# Designing a nanobody against a CoA-binding domain protein

A lone lysine, with a long charged side chain, stands among the aromatic and aliphatic residues of a largely helical surface. That surface is our site, on a CoA-binding domain-containing protein from Bacteroidota.

The target sequence: MKRTLIIGASVNPSRYANIAANKLVAFGHQILLLGLKKGTLLGETIQTEKVNWENVDTVTLYINPTRQPEYYDYIISLNPKRVIFNPGTENAEFQSILLSKNIIPVEACTLVMLVTGQY

The starting nanobody: QVQLQQSGGGLVQAGGSLRLSCAASGRLSRDDFVGWFRQAPGKEREFVGGILNLFGAITYADSVRGRFTISRDDAKATVYLQMNSLKPEDTAVYYCATIDLRSLIPPGRQFDIWGQGTQVTVSS

The two are predicted to dock like this:
Amino acid sequence: MKRTLIIGASVNPSRYANIAANKLVAFGHQILLLGLKKGTLLGETIQTEKVNWENVDTVTLYINPTRQPEYYDYIISLNPKRVIFNPGTENAEFQSILLSKNIIPVEACTLVMLVTGQY
Amino acid sequence: QVQLQQSGGGLVQAGGSLRLSCAASGRLSRDDFVGWFRQAPGKEREFVGGILNLFGAITYADSVRGRFTISRDDAKATVYLQMNSLKPEDTAVYYCATIDLRSLIPPGRQFDIWGQGTQVTVSS
Repeated sequence: MKRTLIIGASVNPSRYANIAANKLVAFGHQILLLGLKKGTLLGETIQTEKVNWENVDTVTLYINPTRQPEYYDYIISLNPKRVIFNPGTENAEFQSILLSKNIIPVEACTLVMLVTGQY
Repeated sequence: QVQLQQSGGGLVQAGGSLRLSCAASGRLSRDDFVGWFRQAPGKEREFVGGILNLFGAITYADSVRGRFTISRDDAKATVYLQMNSLKPEDTAVYYCATIDLRSLIPPGRQFDIWGQGTQVTVSS
């Protein structure tokens, strides 16, 4: 079980972040949700503020690179083991920063990792 | 329903190369992931690598990274597995399979559609 923060969470079922929340729970992972609009998904609240959660194993990004800089310090402060850059979210600058903080950057699709047993 | 037809495979000496093909009988959606799996006698089926139709994102299992390459031909609705530097431990029946990533199918049955399987035998 890997406690996972989804950044870019949405109640819109057409969004990959929404599908990722559903699959993460179906595969037995706890989810934490941060997004632009408040809502409820799988019994969890989508927070619009940067909550200081404990024991975050994985952060998975569903926000484009231009929106990522405002999250650098926050994500580092959570000290996750890894940060997943889903397709379209790749950010060489942030990946370099994460490496310098001993946080593993992973370029991968979260859904693919789940269905292939690589999560 | 889409059907997957495999071709390629056979017997090859260690260090050799083979190319497997997985042709879809119909149109795959952008949310479809096409994966390659293999199963050696007496072992569990294992993931080899695959490609997400959206963005063409490719992933590999660690055991084949750097030796196997995945590509696709959209006009032929075909995904290829190029296997280089083959080792005897790569001997297995190879399967392609597809899944709609939006599917909420239980974790034990993620892939809906499977190809028929292709034997690859690597002699020492």

Numbering runs sequentially along each chain, without an antibody scheme. Every structure and binding outcome here is a prediction, with no affinity measurement behind it.

The lysine is the target's Lys23. The binder's CDR3 loop lies across it and the nearby Val115, while CDR1 and CDR2 both reach target Tyr16. We compare each candidate with the working design, the best one so far.

## 1. L104I and F111P

With L104I and F111P, both in CDR3, predicted binding is weaker. Isoleucine touches target Asn22 just as leucine does, but proline gives up the phenylalanine's contact with target Val115. The neighbouring binder Gln110 also leaves target Phe27 and Val115, which suggests that proline, with its constrained backbone, disturbs this stretch of loop. We keep the starting design.

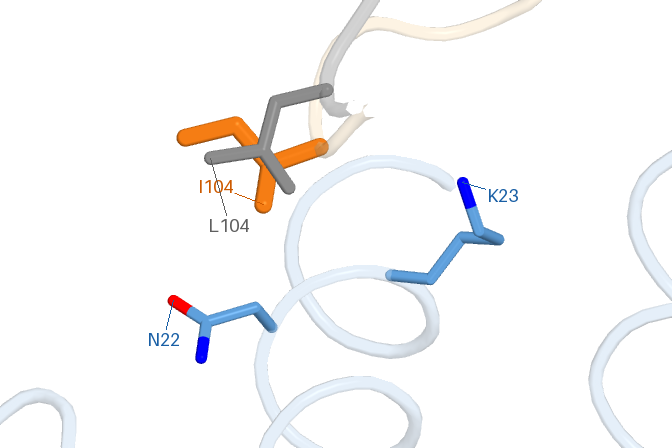
L104I beside target Asn22 and Lys23, with the old side chain gray, the new one orange and target residues blue. Throughout, dashed lines are the polar contacts of just the one model drawn; the description keeps to bonds found in a majority of the models.

## 2. F33A, L101Q, P107F and F111Y

Combining F33A in CDR1 with L101Q, P107F and F111Y in CDR3 gives a far poorer predicted binder. No reliable pose emerges, so we can read only the old contacts. Binder Phe33 covers target Val112 and Thr116, and binder Leu101 sits against target Leu111, Val112 and Val115. Shrinking one and making the other polar plausibly undoes a hydrophobic core, though the other mutations may contribute.

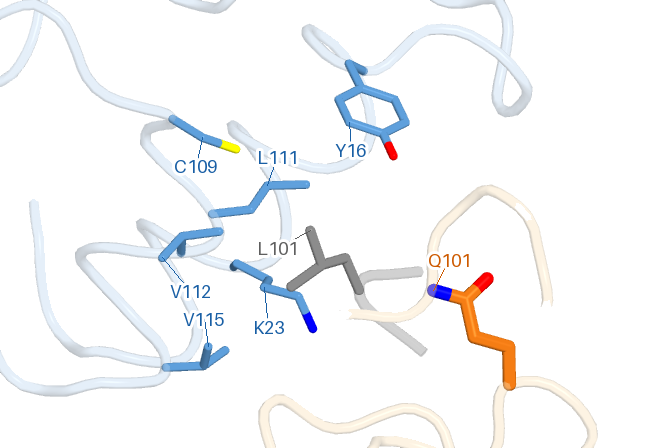
L101Q, laid onto the earlier design's pose, near target Lys23, Leu111, Val112 and Val115.

## 3. L52M, L54R and S103L

Computed binding goes up with L52M and L54R in CDR2 and S103L in CDR3. Where Leu52 only grazes target Cys109, the longer, flexible methionine reaches target Tyr16, Cys109 and Val112, a likely source of the gain. Arg54 makes less contact with target Tyr16 than leucine does, and position 103 retains its backbone hydrogen bond to target Lys23. All three mutations enter the working design.

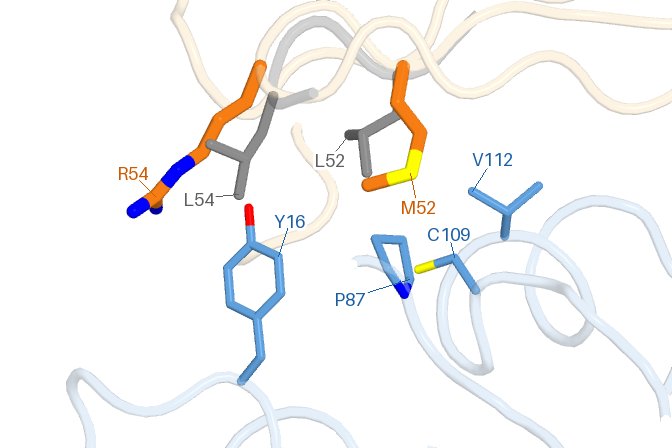
L52M and L54R with target Tyr16, Pro87, Cys109 and Val112.

## 4. D31S, T59Q, L101N and R102K

Next come D31S in CDR1, T59Q in CDR2, and L101N and R102K in CDR3, and predicted binding is much weaker. The complex cannot be placed with confidence. In the working design, Asp31 hydrogen-bonds to target Tyr16, and Arg102 to the backbone of target Pro13 and Ser14. This candidate alters both and again puts a polar group at 101, so we cannot single out a cause.

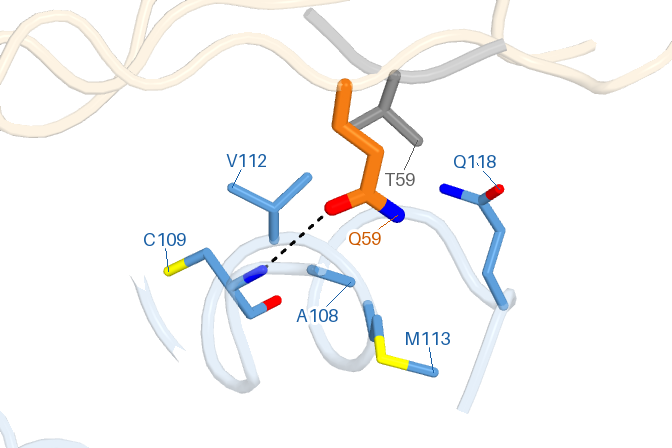
T59Q near target Ala108, Cys109, Val112, Met113 and Gln118.

## 5. R30D, F55G, A57Y and I99A

The set of R30D in CDR1, F55G and A57Y in CDR2, and I99A in CDR3 is predicted to be beneficial. Gly55 surrenders contacts with target Tyr16 and Pro87, Ala99 leaves target Val115, and position 30 stays clear of the target. In exchange, Tyr57 spreads over target Ala108, Cys109 and Val112, which alanine does not reach.

Two hydrogen bonds also appear, from binder Thr59 to target Gln118 and from binder Gln110 to target Lys23. Moving the aromatic ring from 55 to 57 may seat CDR2 better. We carry all four mutations forward.

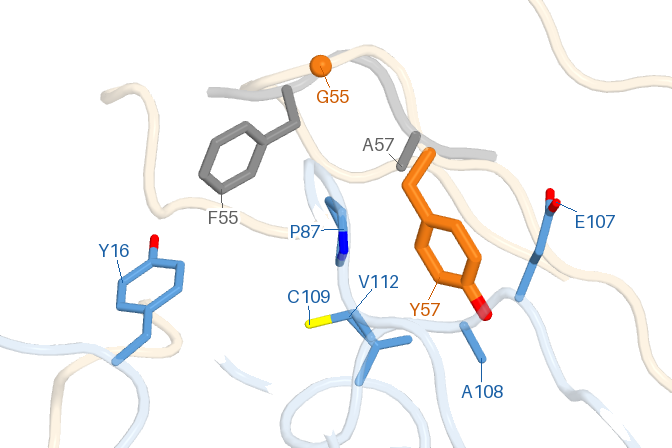
A57Y and F55G with target Tyr16, Pro87, Ala108, Cys109 and Val112.

## 6. F33V, T59R, L101G and L104Y

Computed binding drops steeply with F33V in CDR1, T59R in CDR2, and L101G and L104Y in CDR3. No dependable pose is found. Glycine removes the side chain that covers target Leu111, Val112 and Val115, and valine is much smaller than the ring at 33. Every candidate that replaces binder Leu101 has lost its pose, although each carries other mutations too.

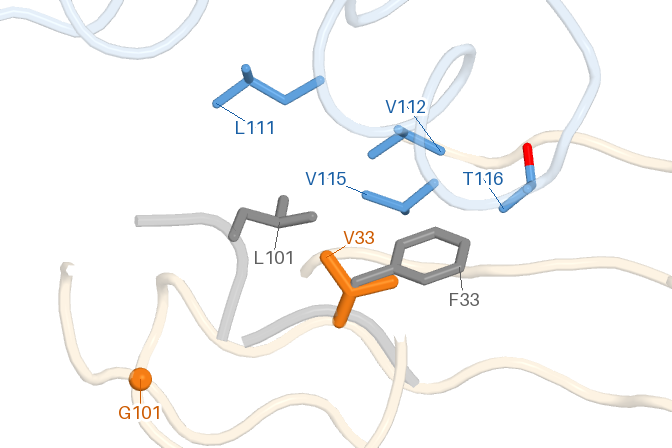
L101G and F33V, laid onto the earlier design's pose, with target Leu111, Val112, Val115 and Thr116.

## 7. F33M and Q110M

A candidate with F33M in CDR1 and Q110M in CDR3 is expected to be a weaker binder. Met33 still touches target Val112 and Thr116, and Met110 still touches target Val115. What disappears is the hydrogen bond to target Lys23. Glutamine's amide oxygen is a good partner for lysine, and methionine probably cannot stand in for it.

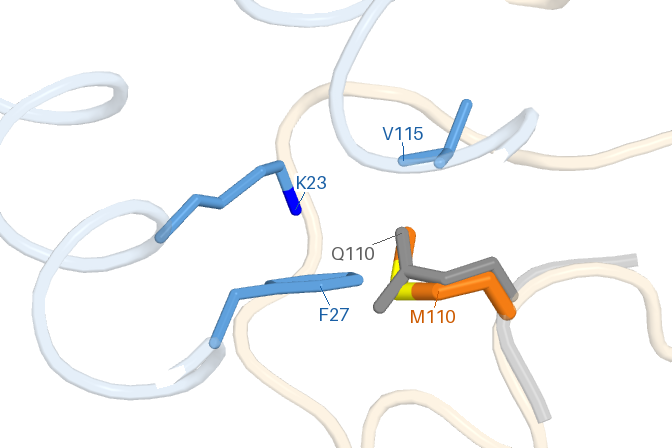
Q110M with target Lys23, Phe27 and Val115.

## 8. D31Y and Y57M

Together, D31Y in CDR1 and Y57M in CDR2 are predicted to be deleterious. Tyr31 loses both the hydrogen bond and the packing that aspartate has with target Tyr16, whose hydroxyl suits a carboxylate. Met57 retains target Ala108 and Cys109 but misses Val112. Either loss could account for the result.

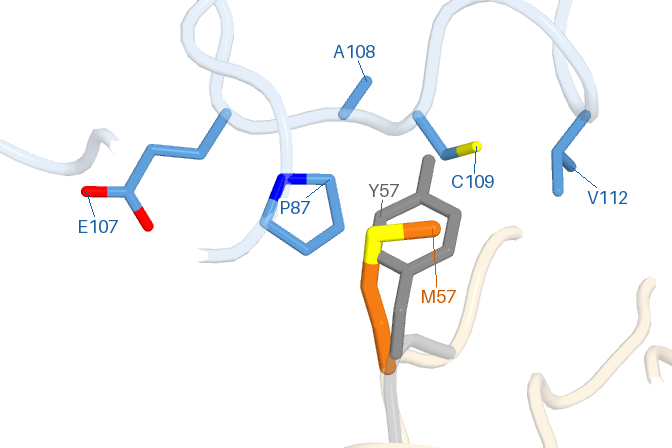
Y57M with target Pro87, Ala108, Cys109 and Val112.

## 9. I105L and D112T

Two CDR3 mutations, I105L and D112T, yield a better predicted binder. Neither position makes a lasting contact with the target, before or after. Elsewhere, the backbone of binder framework residue Tyr60 gains a hydrogen bond to target Gln118, and binder Leu104 meets target Lys23, while binder Arg102 leaves target Tyr16. The effect may be indirect, and the contacts do not tell us how it arises. Both mutations join the working design.

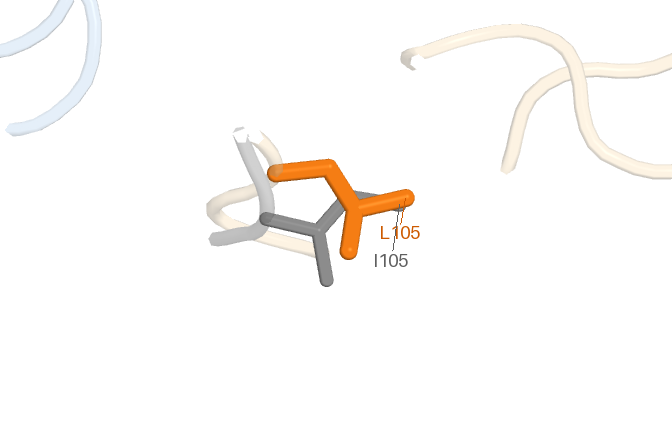
I105L, with no target residue close enough to be drawn.

## 10. F33I, T59F, R102K and P107L

Predicted binding is far weaker with F33I in CDR1, T59F in CDR2, and R102K and P107L in CDR3. Ile33 no longer reaches target Thr116. Phe59 trades the hydrogen bond to target Gln118 for packing on target Ala108, Cys109 and Val112, apparently crowding binder Tyr57 off that valine. Lys102 keeps target Ile19 but loses Ser14, while Leu107 touches target Phe27 as proline does. The added hydrophobic contact seems a poor exchange for these losses.

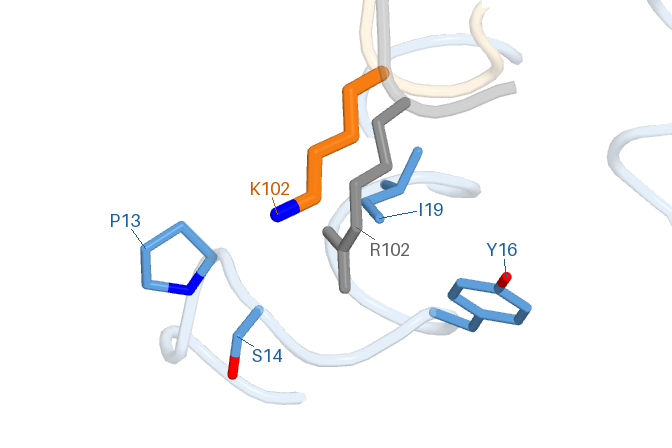
R102K with target Pro13, Ser14, Tyr16 and Ile19.

## 11. M52F, R102K, L103W and F111V

With M52F in CDR2 and R102K, L103W and F111V in CDR3, computed binding goes down sharply. Phe52 keeps methionine's contacts, and this time Lys102 does bond to the backbone of target Ser14. However, binder positions 101 and 103 both lose their backbone hydrogen bonds to target Lys23, and the smaller Val111 misses target Val115. Bulky tryptophan may shift the loop, though we never see it tested alone.

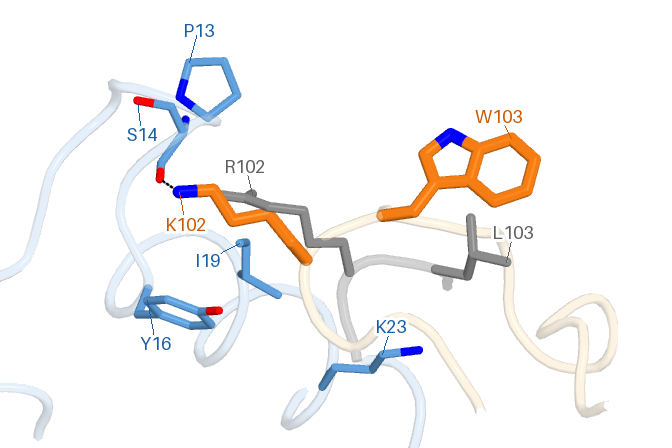
R102K and L103W with target Pro13, Ser14, Tyr16, Ile19 and Lys23.

## 12. F33Y and R54L

Pairing F33Y in CDR1 with R54L in CDR2 makes a poorer predicted binder. Tyr33 keeps target Val112 and Thr116. In the working design, Arg54 now packs against target Tyr16 and hydrogen-bonds to it, whereas leucine only brushes it. The bond from binder Thr59 to target Gln118 also goes, although binder Tyr57 gains one to the backbone of target Cys109. Either the added hydroxyl or the leucine could be responsible.

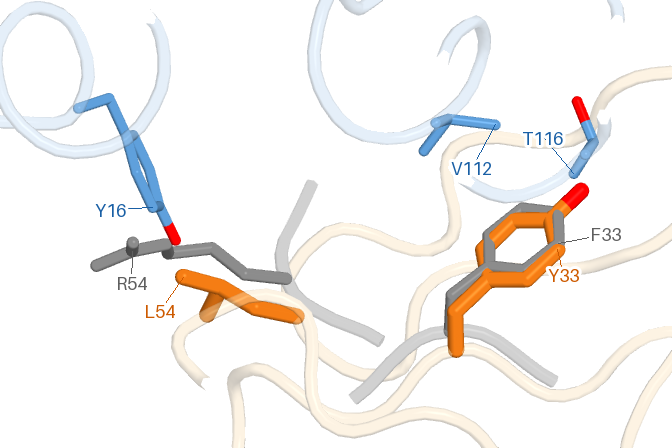
F33Y and R54L with target Tyr16, Val112 and Thr116.

## 13. R54A, A99S and L103R

The combination of R54A in CDR2 with A99S and L103R in CDR3 is predicted to be neutral, so the working design stays. Ala54 abandons target Tyr16, suggesting that the arginine is dispensable and that Tyr33 may be the larger problem in candidate 12. Ser99 just grazes target Val115. Arg103 preserves the bond to target Lys23, as serine and leucine do, which makes sense for a bond formed by the backbone.

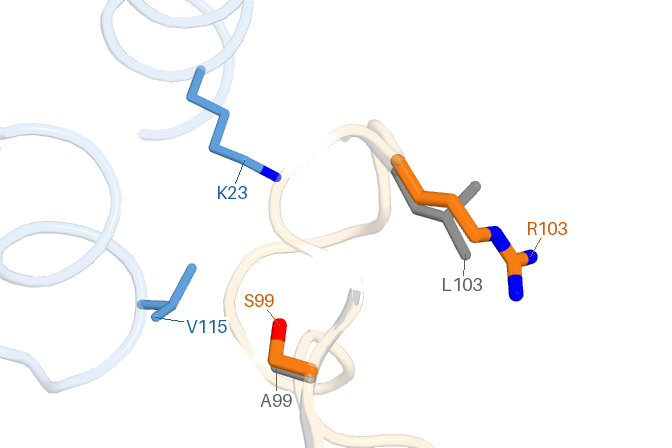
L103R and A99S with target Lys23 and Val115.

## 14. F33L and Y57P

F33L in CDR1 and Y57P in CDR2 weaken predicted binding. Leu33 keeps target Val112 but loses Thr116. Pro57 touches target Pro87 instead of the patch that tyrosine covers, and binder Thr59 and Tyr60 both lose their bonds to target Gln118. Removing the ring and constraining the backbone may unsettle this side of CDR2.

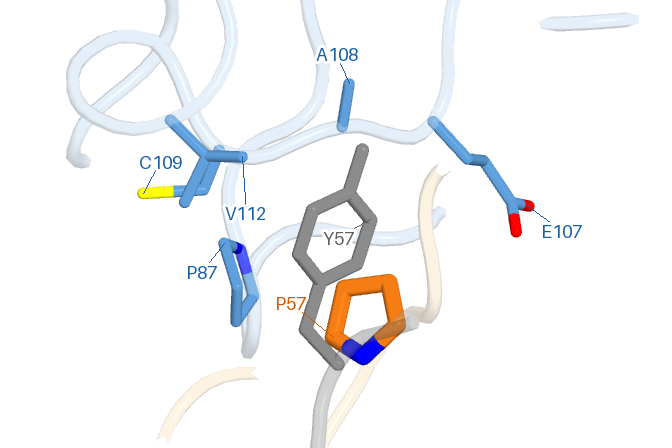
Y57P with target Pro87, Ala108, Cys109 and Val112.

## 15. T59H and Q110F

Introducing T59H in CDR2 and Q110F in CDR3 is expected to give a much weaker binder. His59 touches target Val112 but drops the bond to target Gln118, as does binder Tyr60. Phe110 lies against target Lys23, Phe27 and Val115 without glutamine's hydrogen bond. Binder Tyr57 gains contacts, yet once more the exchange of polar bonds for ring packing appears costly.

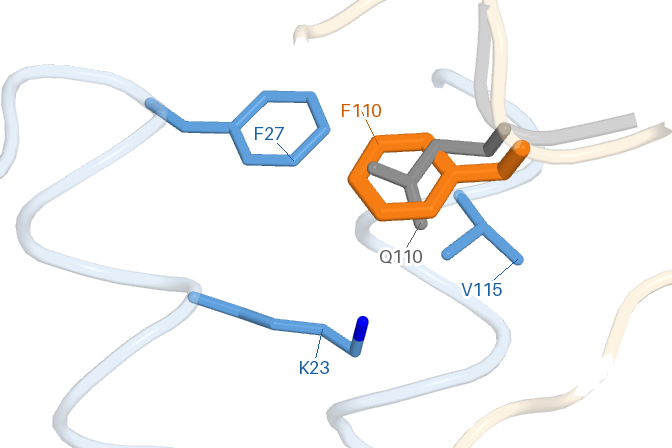
Q110F with target Lys23, Phe27 and Val115.

## 16. R102G and P107Y

Computed binding goes down with R102G and P107Y in CDR3. Tyr107 retains proline's contact with target Phe27. Glycine loses arginine's bond to the backbone of target Ser14 and scarcely reaches target Ile19. Next door, binder Leu101 lets go of target Lys23 and Val112, so arginine may help steady the loop as well as reach the target.

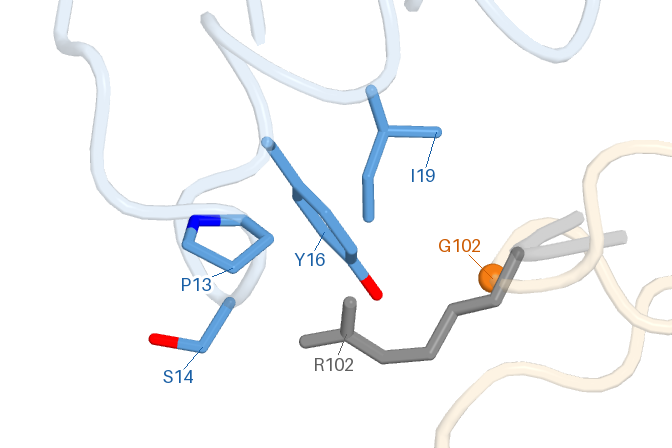
R102G with target Pro13, Ser14, Tyr16 and Ile19.

## 17. D30F and M52Y

D30F in CDR1 and M52Y in CDR2 leave predicted binding essentially unchanged. Phe30 adds only a glancing contact with target Tyr16, and Tyr52 covers target Cys109 and Val112 as methionine does. There seems to be room for a ring at 52, but we keep the working design.

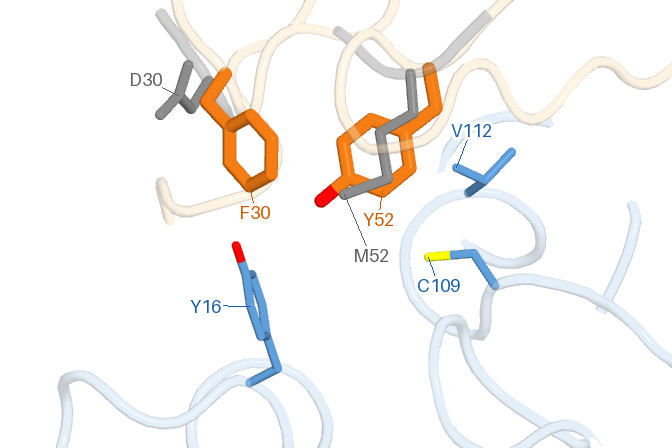
M52Y and D30F with target Tyr16, Cys109 and Val112.

## What this target wants

The best design is candidate 9, which carries R30D, L52M, L54R, F55G, A57Y, I99A, S103L, I105L and D112T. Its interface is modelled with confidence, and it is expected to be a far stronger binder than the start.

Its sequence: QVQLQQSGGGLVQAGGSLRLSCAASGRLSDDDFVGWFRQAPGKEREFVGGIMNRGGYITYADSVRGRFTISRDDAKATVYLQMNSLKPEDTAVYYCATADLRLLLPPGRQFTIWGQGTQVTVSS

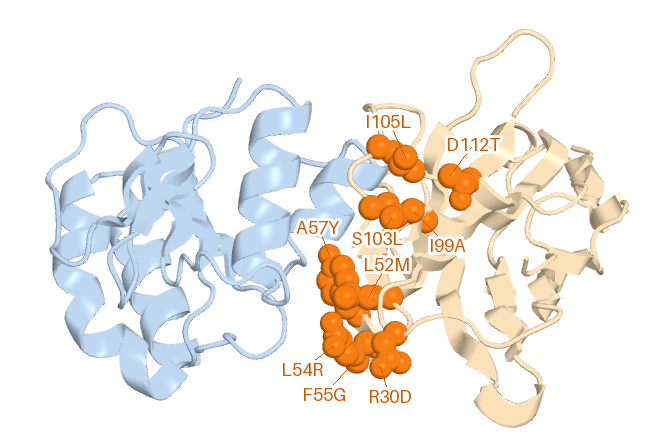
The final complex, with the target pale blue, the binder pale orange and side chains that differ from the start as orange spheres.

Because the mutations come in groups, our lessons about single positions are inferences. The predictions favor a hydrophobic centre, with binder Phe33, Leu101 and Phe111 covering the target's Leu111, Val112, Val115 and Thr116. Beside it, they favor tyrosine at binder position 57 and methionine or tyrosine at 52, over target Cys109 and Val112.

Around that centre, they favor specific polar partners. Target Lys23 takes binder Gln110 and the backbone at 101 and 103. Target Gln118 takes binder Thr59 and the backbone at 60. Binder Asp31 serves target Tyr16, and binder Arg102 reaches the backbone of target Ser14.

Binder positions 30, 54 and 99 look more forgiving. The predictions argue against replacing Phe33 or Arg102, placing a small or polar residue at 101, enlarging Thr59, and giving Gln110 a nonpolar substitute. They also caution against tryptophan at 103 and proline at 57 or 111.